# Designing a minibinder against a bacterial cupin domain-containing protein

Target, a bacterial cupin domain-containing protein: MPPKIRQRLFRSRPRLIRGAGRERLTAEHCFIRQLWGLPADRTLSVARARVRPGVITAWHTLDRTCEWYLIFSGTGRVEVGRARPRRVGPGDLVFIPPDTRQRITNVGRRDLVFYCLCQPAFSPSCYHSGERSHPRHKRGDP

Starting minibinder: NDFLAGLSPEEQERVILLIELAEFMKMVKKFIKKTEKKLKKAKKKGSEEAEDYAEDVEFAKQLLKAFERAEKKVKAQ

A model of the two together, with the target as the first chain:
Amino acid sequence: MPPKIRQRLFRSRPRLIRGAGRERLTAEHCFIRQLWGLPADRTLSVARARVRPGVITAWHTLDRTCEWYLIFSGTGRVEVGRARPRRVGPGDLVFIPPDTRQRITNVGRRDLVFYCLCQPAFSPSCYHSGERSHPRHKRGDP
Amino acid sequence: NDFLAGLSPEEQERVILLIELAEFMKMVKKFIKKTEKKLKKAKKKGSEEAEDYAEDVEFAKQLLKAFERAEKKVKAQ
Repeated sequence: MPPKIRQRLFRSRPRLIRGAGRERLTAEHCFIRQLWGLPADRTLSVARARVRPGVITAWHTLDRTCEWYLIFSGTGRVEVGRARPRRVGPGDLVFIPPDTRQRITNVGRRDLVFYCLCQPAFSPSCYHSGERSHPRHKRGDP
Repeated sequence: NDFLAGLSPEEQERVILLIELAEFMKMVKKFIKKTEKKLKKAKKKGSEEAEDYAEDVEFAKQLLKAFERAEKKVKAQ
């Protein structure tokens, strides 16, 4: 894979994997813990995600919220929008623009641990399932 | 962990968060450094990738500043 294509995938979009609740999980076998965010900081949230070997997180988007994945340990395959899947490992940083569907798979033999960094801070109201979200949220009223 | 002993649960959470924020900043700084090297090479070659690298660096620096603000807020608690 040429570095040029890898860079463009990095710039496509980030995402928060944590479900609508704080400590509760939307995706099976994905452990999420919020470390920082609302109400203390409206401009940034930080969560740590842990995904067991073989697990694939659910497709989703974050409304008006960009996200970074900071890979701490393990090996993952990130899928962002329509970009080609990218392999990621420790020290890799993935940028995900707002409103872009995404998921990540643990393709290694150890837990995949990464940090989900949202700007602005993650709110449950910004999270939308990847199942063709437009029709499911017909009004989108405030 | 023995260095957390004697701290209230709230103090323990703060200490742990500060340790993890420091680790985040370290990872982002490494990313910036590596990407700035790629940017320099891309500019020298006149590669269109230079714009992508520059954008990556810009966003990463904004993230680093956000971490620094969060660190200050946590310490102020």

All structures and outcomes described here were predicted by computation, and none was tested in the laboratory.

## The binder's helices

The first mutant, V57I in the binder's second helix, was predicted to be neutral. Neither it nor the starting design could be placed reliably on the target, so there were no contacts to compare. The starting sequence remained the best design so far.

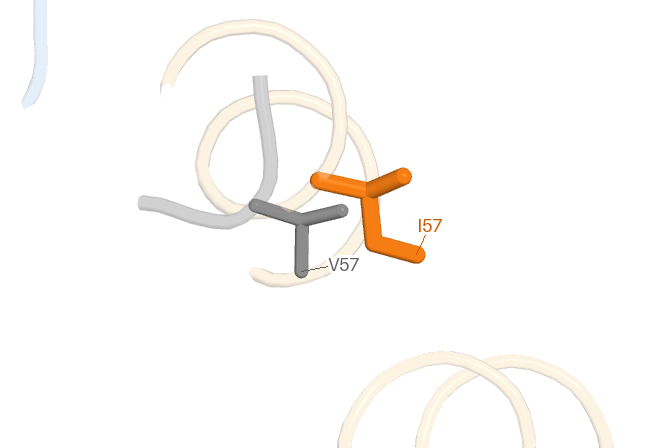
Binder mutation V57I, with the old side chain in gray and the new one in orange; target residues, blue in close-ups, are too distant to appear here. The close-ups each come from a single predicted structure, whose polar contacts are dashed; only those that persist from model to model count as bonds in the text.

M27D, in the first helix, was predicted to weaken binding. The binding position stayed uncertain and offered no explanation, although replacing a hydrophobic side chain with a short, charged one that forms helices poorly may have been costly.

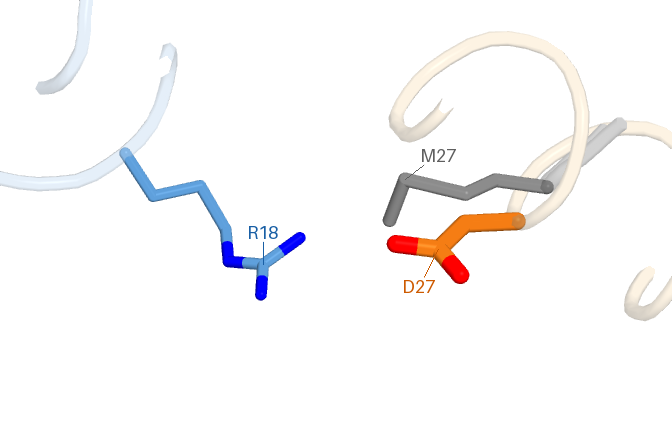
M27D near target R18, with the old binder superimposed on the new pose.

The calculation also disfavored L63I in the second helix. Isoleucine branches closer to the backbone than leucine and suits a helix less well, but without a dependable complex this was only a possible cause.

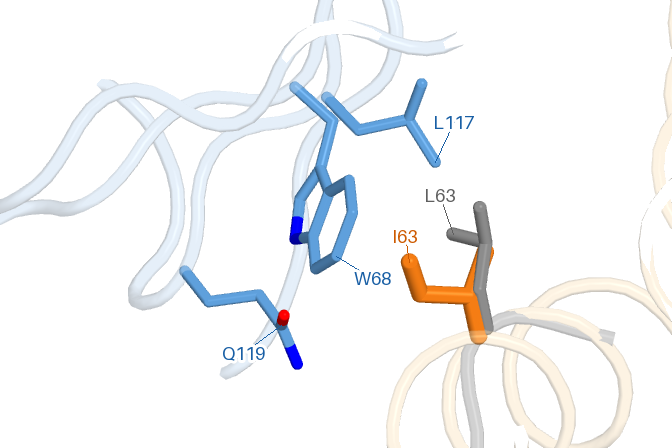
L63I with target W68, L117 and Q119, the old binder overlaid on the new pose.

L17N, in the first helix, was predicted to diminish binding. It exchanged a hydrophobic side chain for a polar amide, and again neither version docked convincingly enough to show why that mattered.

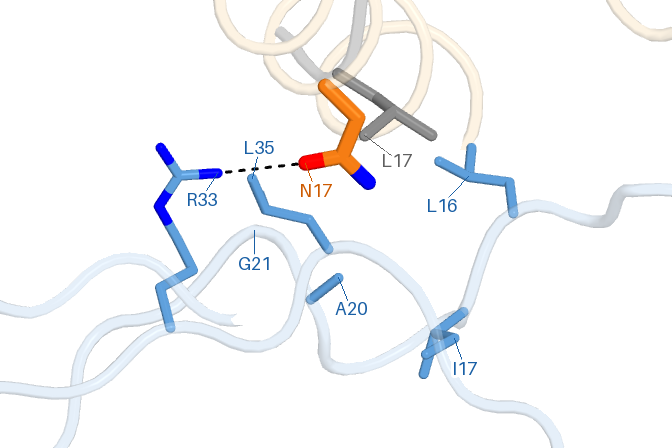
L17N near target L16, I17, R33 and L35, with the old binder aligned to the new pose.

The Y53S mutant was predicted to bind more weakly than the starting design. The second helix lost a large aromatic ring, but no trustworthy contacts were available to account for the result.

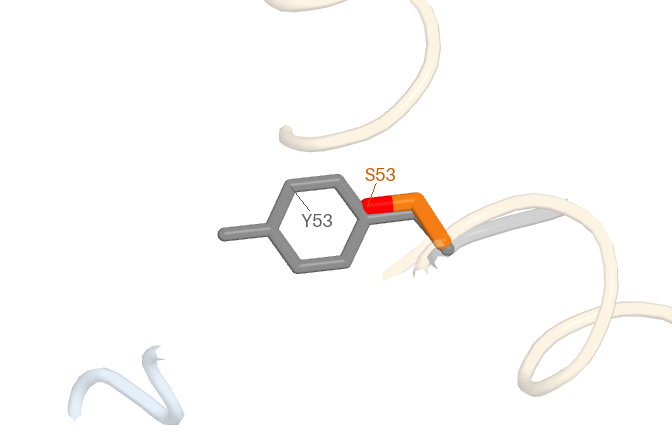
Y53S, with the old binder superimposed on the new pose and no target residue within range.

K73V, near the end of the second helix, was predicted to be deleterious. A long, positively charged side chain became short and nonpolar, while the binder's placement remained unresolved. None of the mutations up to this point was kept.

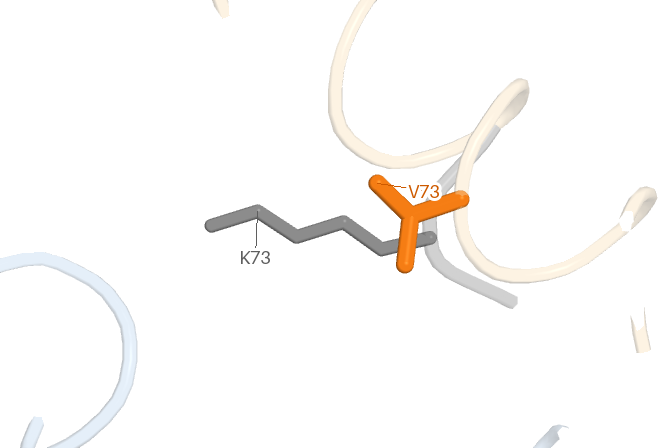
K73V, with the old binder overlaid on the new pose and no target residue near enough to draw.

F67L, in the second helix, was predicted to strengthen binding greatly. The binder now took up a well-defined position, with its L67 resting against target L117, a hydrophobic residue in a strand. Both phenylalanine and leucine are nonpolar, so the difference probably lay in size and shape: the smaller side chain may have let the helix settle where a rigid ring could not. This mutant became the best design so far, and F67L was carried forward.

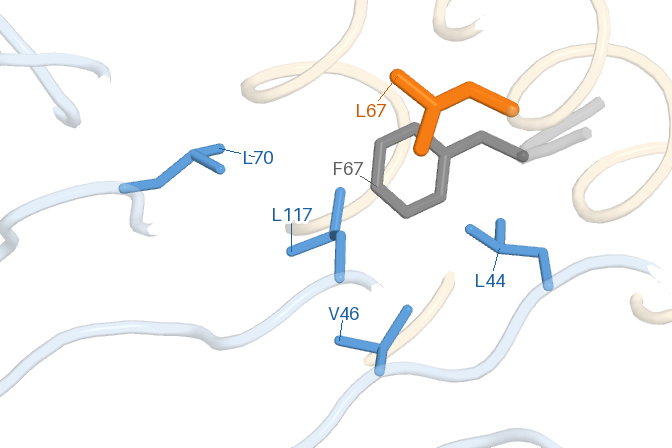
F67L among target L44, V46, L70 and L117.

## The surface around target W68 and L117

Added to the F67L design, L63M was predicted to weaken binding. In the second helix, L63 had lain against target W68 and L117; methionine kept both and also reached target L44 and Q119. The binder shifted, bringing its F31, D56 and F59 against target W68, F95 and P98, respectively, while its F59 left target W68 and its Q77 left target W36. The new contacts apparently did not repay the rearrangement, so touching more residues did not mean a better fit. Leucine was retained.

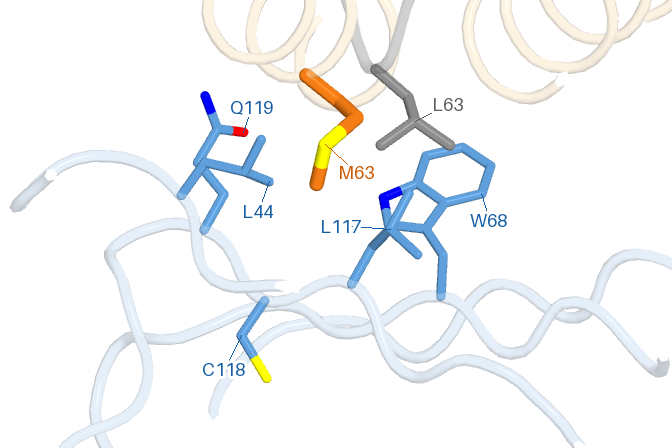
L63M with target L44, W68, L117, C118 and Q119.

## The patch around target W36

The K73Q mutant was predicted to bind far more weakly than the best design so far. Binder K73 had leaned on target W36 and formed a salt bridge with target D41, in a loop. With glutamine, the complex no longer had a reliable arrangement. Lysine offers both a hydrocarbon stem for an aromatic ring and a positive tip for a carboxylate, a combination that the shorter, neutral amide probably could not replace.

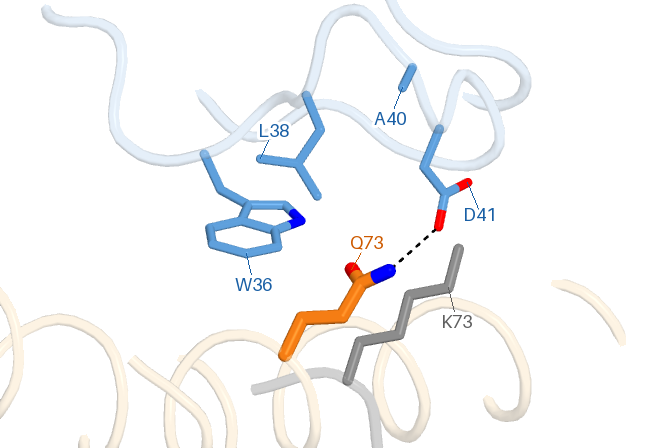
K73Q beside target W36, L38, A40 and D41.

A70G, about a turn earlier in the same helix, was strongly disfavored by the calculation. The alanine had touched target W36, and with glycine the binder's position became uncertain. Removing the methyl group may have left a gap against the ring, loosened the helix, or both.

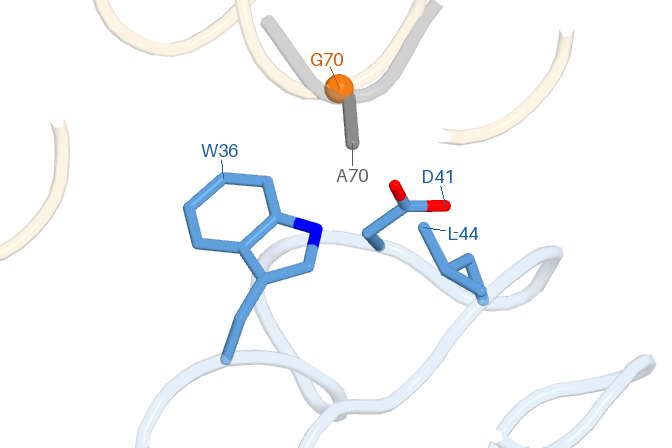
A70G with target W36, D41 and L44.

L17N, tried again now that F67L was present, was predicted to diminish binding sharply. Binder L17 had met target W36 from the first helix, whereas the asparagine mutant had no dependable docking. A polar amide is a poor substitute for leucine against a nonpolar surface, which may also have contributed to the earlier result for this mutation. Binder L17, A70 and K73 all stayed.

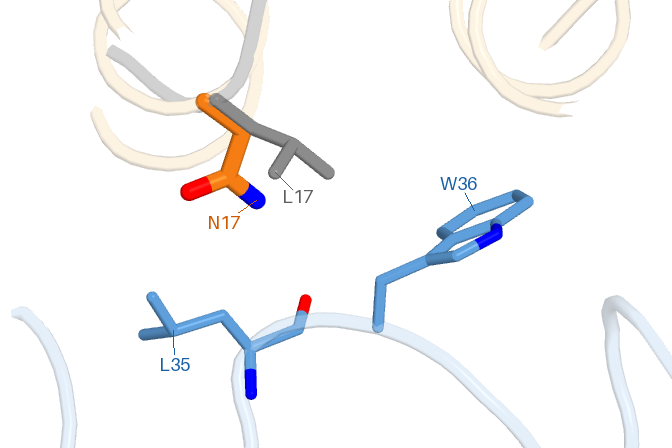
L17N near target L35 and W36, with the mutant superimposed on the earlier design's pose.

## The region near target F95

F59H, in the second helix, was predicted to boost binding. Phenylalanine had contacted target W68 and F95; histidine stayed against F95 but gave up the packing with W68 as the binder moved. A smaller, more polar ring may have suited this spot or allowed the rest of the helix to sit better. F59H joined F67L in the best design so far.

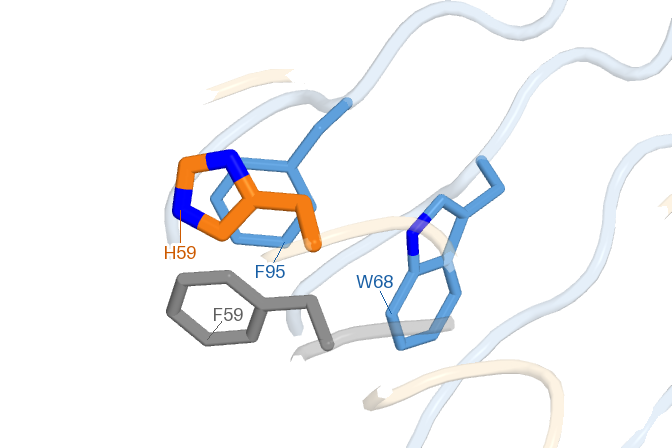
F59H beside target W68 and F95.

The neighboring mutation E58K was predicted to be beneficial. Neither glutamate nor lysine made a persistent contact with the target, so the contacts did not explain the gain. The charge reversal might have acted through longer-range electrostatics or within the binder's own helix. The best design so far now carried E58K/F59H/F67L.

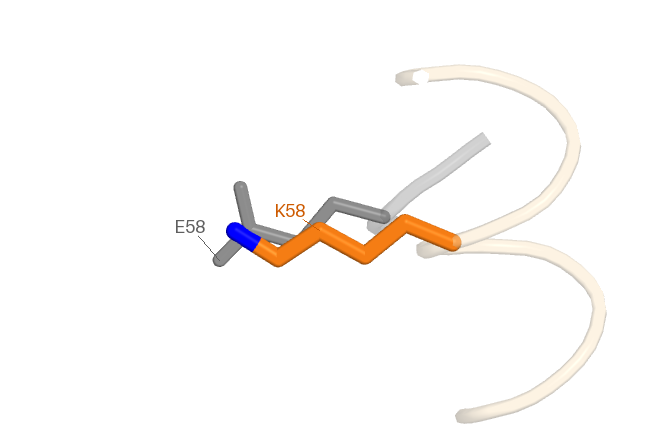
E58K, with no target residue close enough to be shown.

## The contact face of the first helix

The calculation disfavored E13L. Binder E13 had rested against target I17, in a loop, but leucine found no lasting partner and the binder changed position. Although leucine might seem a natural match for isoleucine, glutamate can also pack through its methylene groups while leaving its charge in water, and that may have fitted this site better. Glutamate was kept.

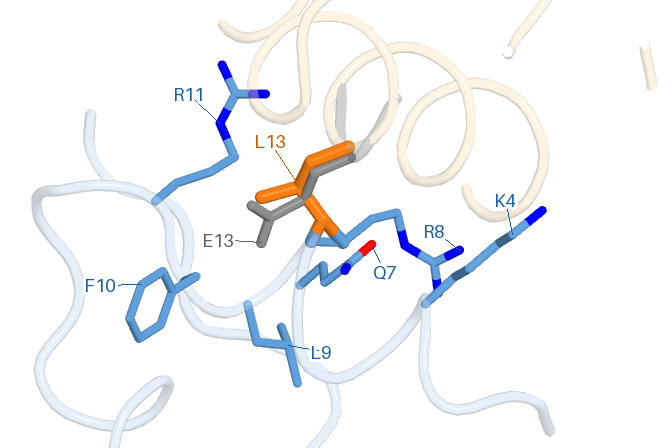
E13L near target K4, Q7, R8, L9, F10 and R11, with the old binder aligned to the new pose.

E23Q left predicted binding essentially unchanged. The glutamate had only grazed target F10, and the glutamine made similarly faint contact with target F72. With so little engagement, the charge at this position seemed to matter little, and the mutation was not adopted.

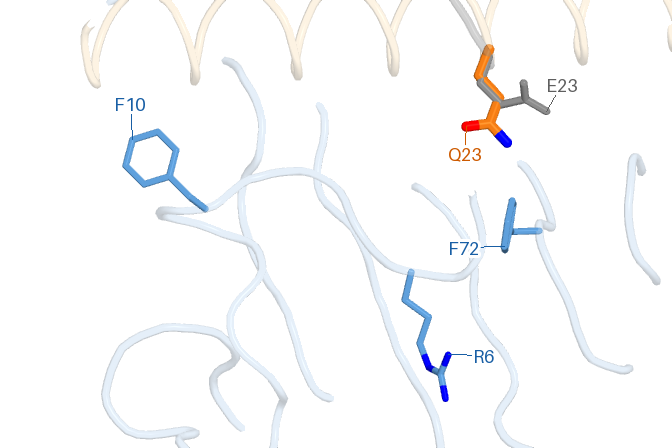
E23Q with target R6, F10 and F72.

The F31Y mutant was predicted to bind about as tightly as the best design so far. Both rings lay against target D92 and L93, suggesting that the shared aromatic ring did the packing and the added hydroxyl was merely tolerated. Elsewhere, binder I19 gained a contact with target F10, without evident benefit. Phenylalanine remained.

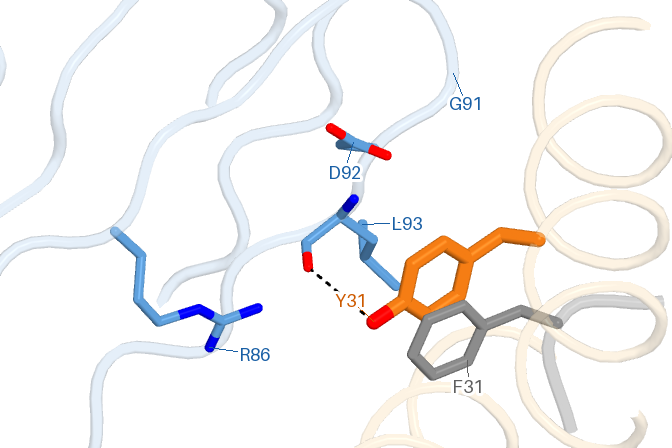
F31Y beside target R86, G91, D92 and L93.

## The interface as a whole

The best design overall was E58K/F59H/F67L, which had a confidently modelled interface and was predicted to bind far more tightly than the starting minibinder.

Final sequence: NDFLAGLSPEEQERVILLIELAEFMKMVKKFIKKTEKKLKKAKKKGSEEAEDYAEDVKHAKQLLKALERAEKKVKAQ

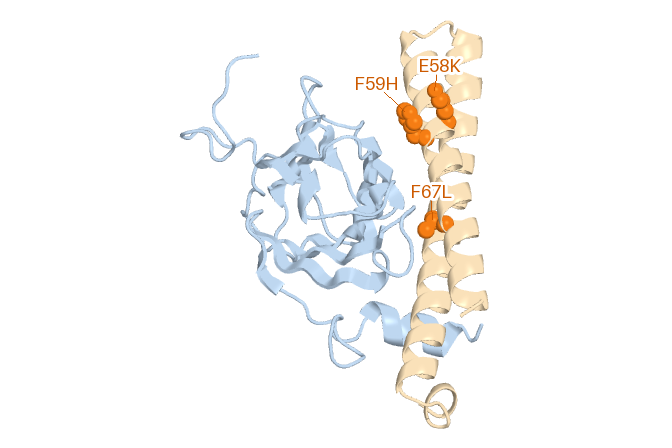
The final complex, with the target in pale blue, the binder in pale orange and the side chains introduced by E58K/F59H/F67L as orange spheres.

The predictions favored a binder that laid two helices over a largely hydrophobic stretch of the target's strands. In the first helix of the final design, binder L17 met target L35 and W36, and binder F24 spread across target L35, V46, L70 and Y115. Binder M27 and V28 covered target L70, while binder E13 and I16 lay against target I17. Along the second helix, binder L63 and L67 shared target L117, and binder A70, K73, V74 and the following loop residue Q77 gathered around target W36. Polar links accompanied this packing: binder H59 made a backbone hydrogen bond with target W68, binder Q62 hydrogen-bonded to target Q119, and binder K73 added a hydrogen bond with target T43 to its salt bridge. Several of these binder residues, including F24 and Q62, were never mutated, so their roles rested on the modelled structure alone.

At the binder positions tested, the calculation favored leucine over phenylalanine at 67, leucine over methionine at 63, and histidine over phenylalanine at 59. Around target W36 it favored a hydrophobic leucine at 17, the methyl group of alanine at 70, and a long, positive lysine at 73 that could reach target D41. Lysine was also preferred at 58, for unclear reasons, while position 31 accepted either aromatic residue tried and position 23 either glutamate or glutamine. The predictions argued most strongly against asparagine at 17, glycine at 70, glutamine at 73 and the original ring at 67. They also disfavored leucine at 13 and, in the unreliably docked starting design, M27D, Y53S, L63I and K73V. Overall, they favored nonpolar side chains of the right size together with a well-placed salt bridge, and did not consistently reward extra bulk or hydrophobicity.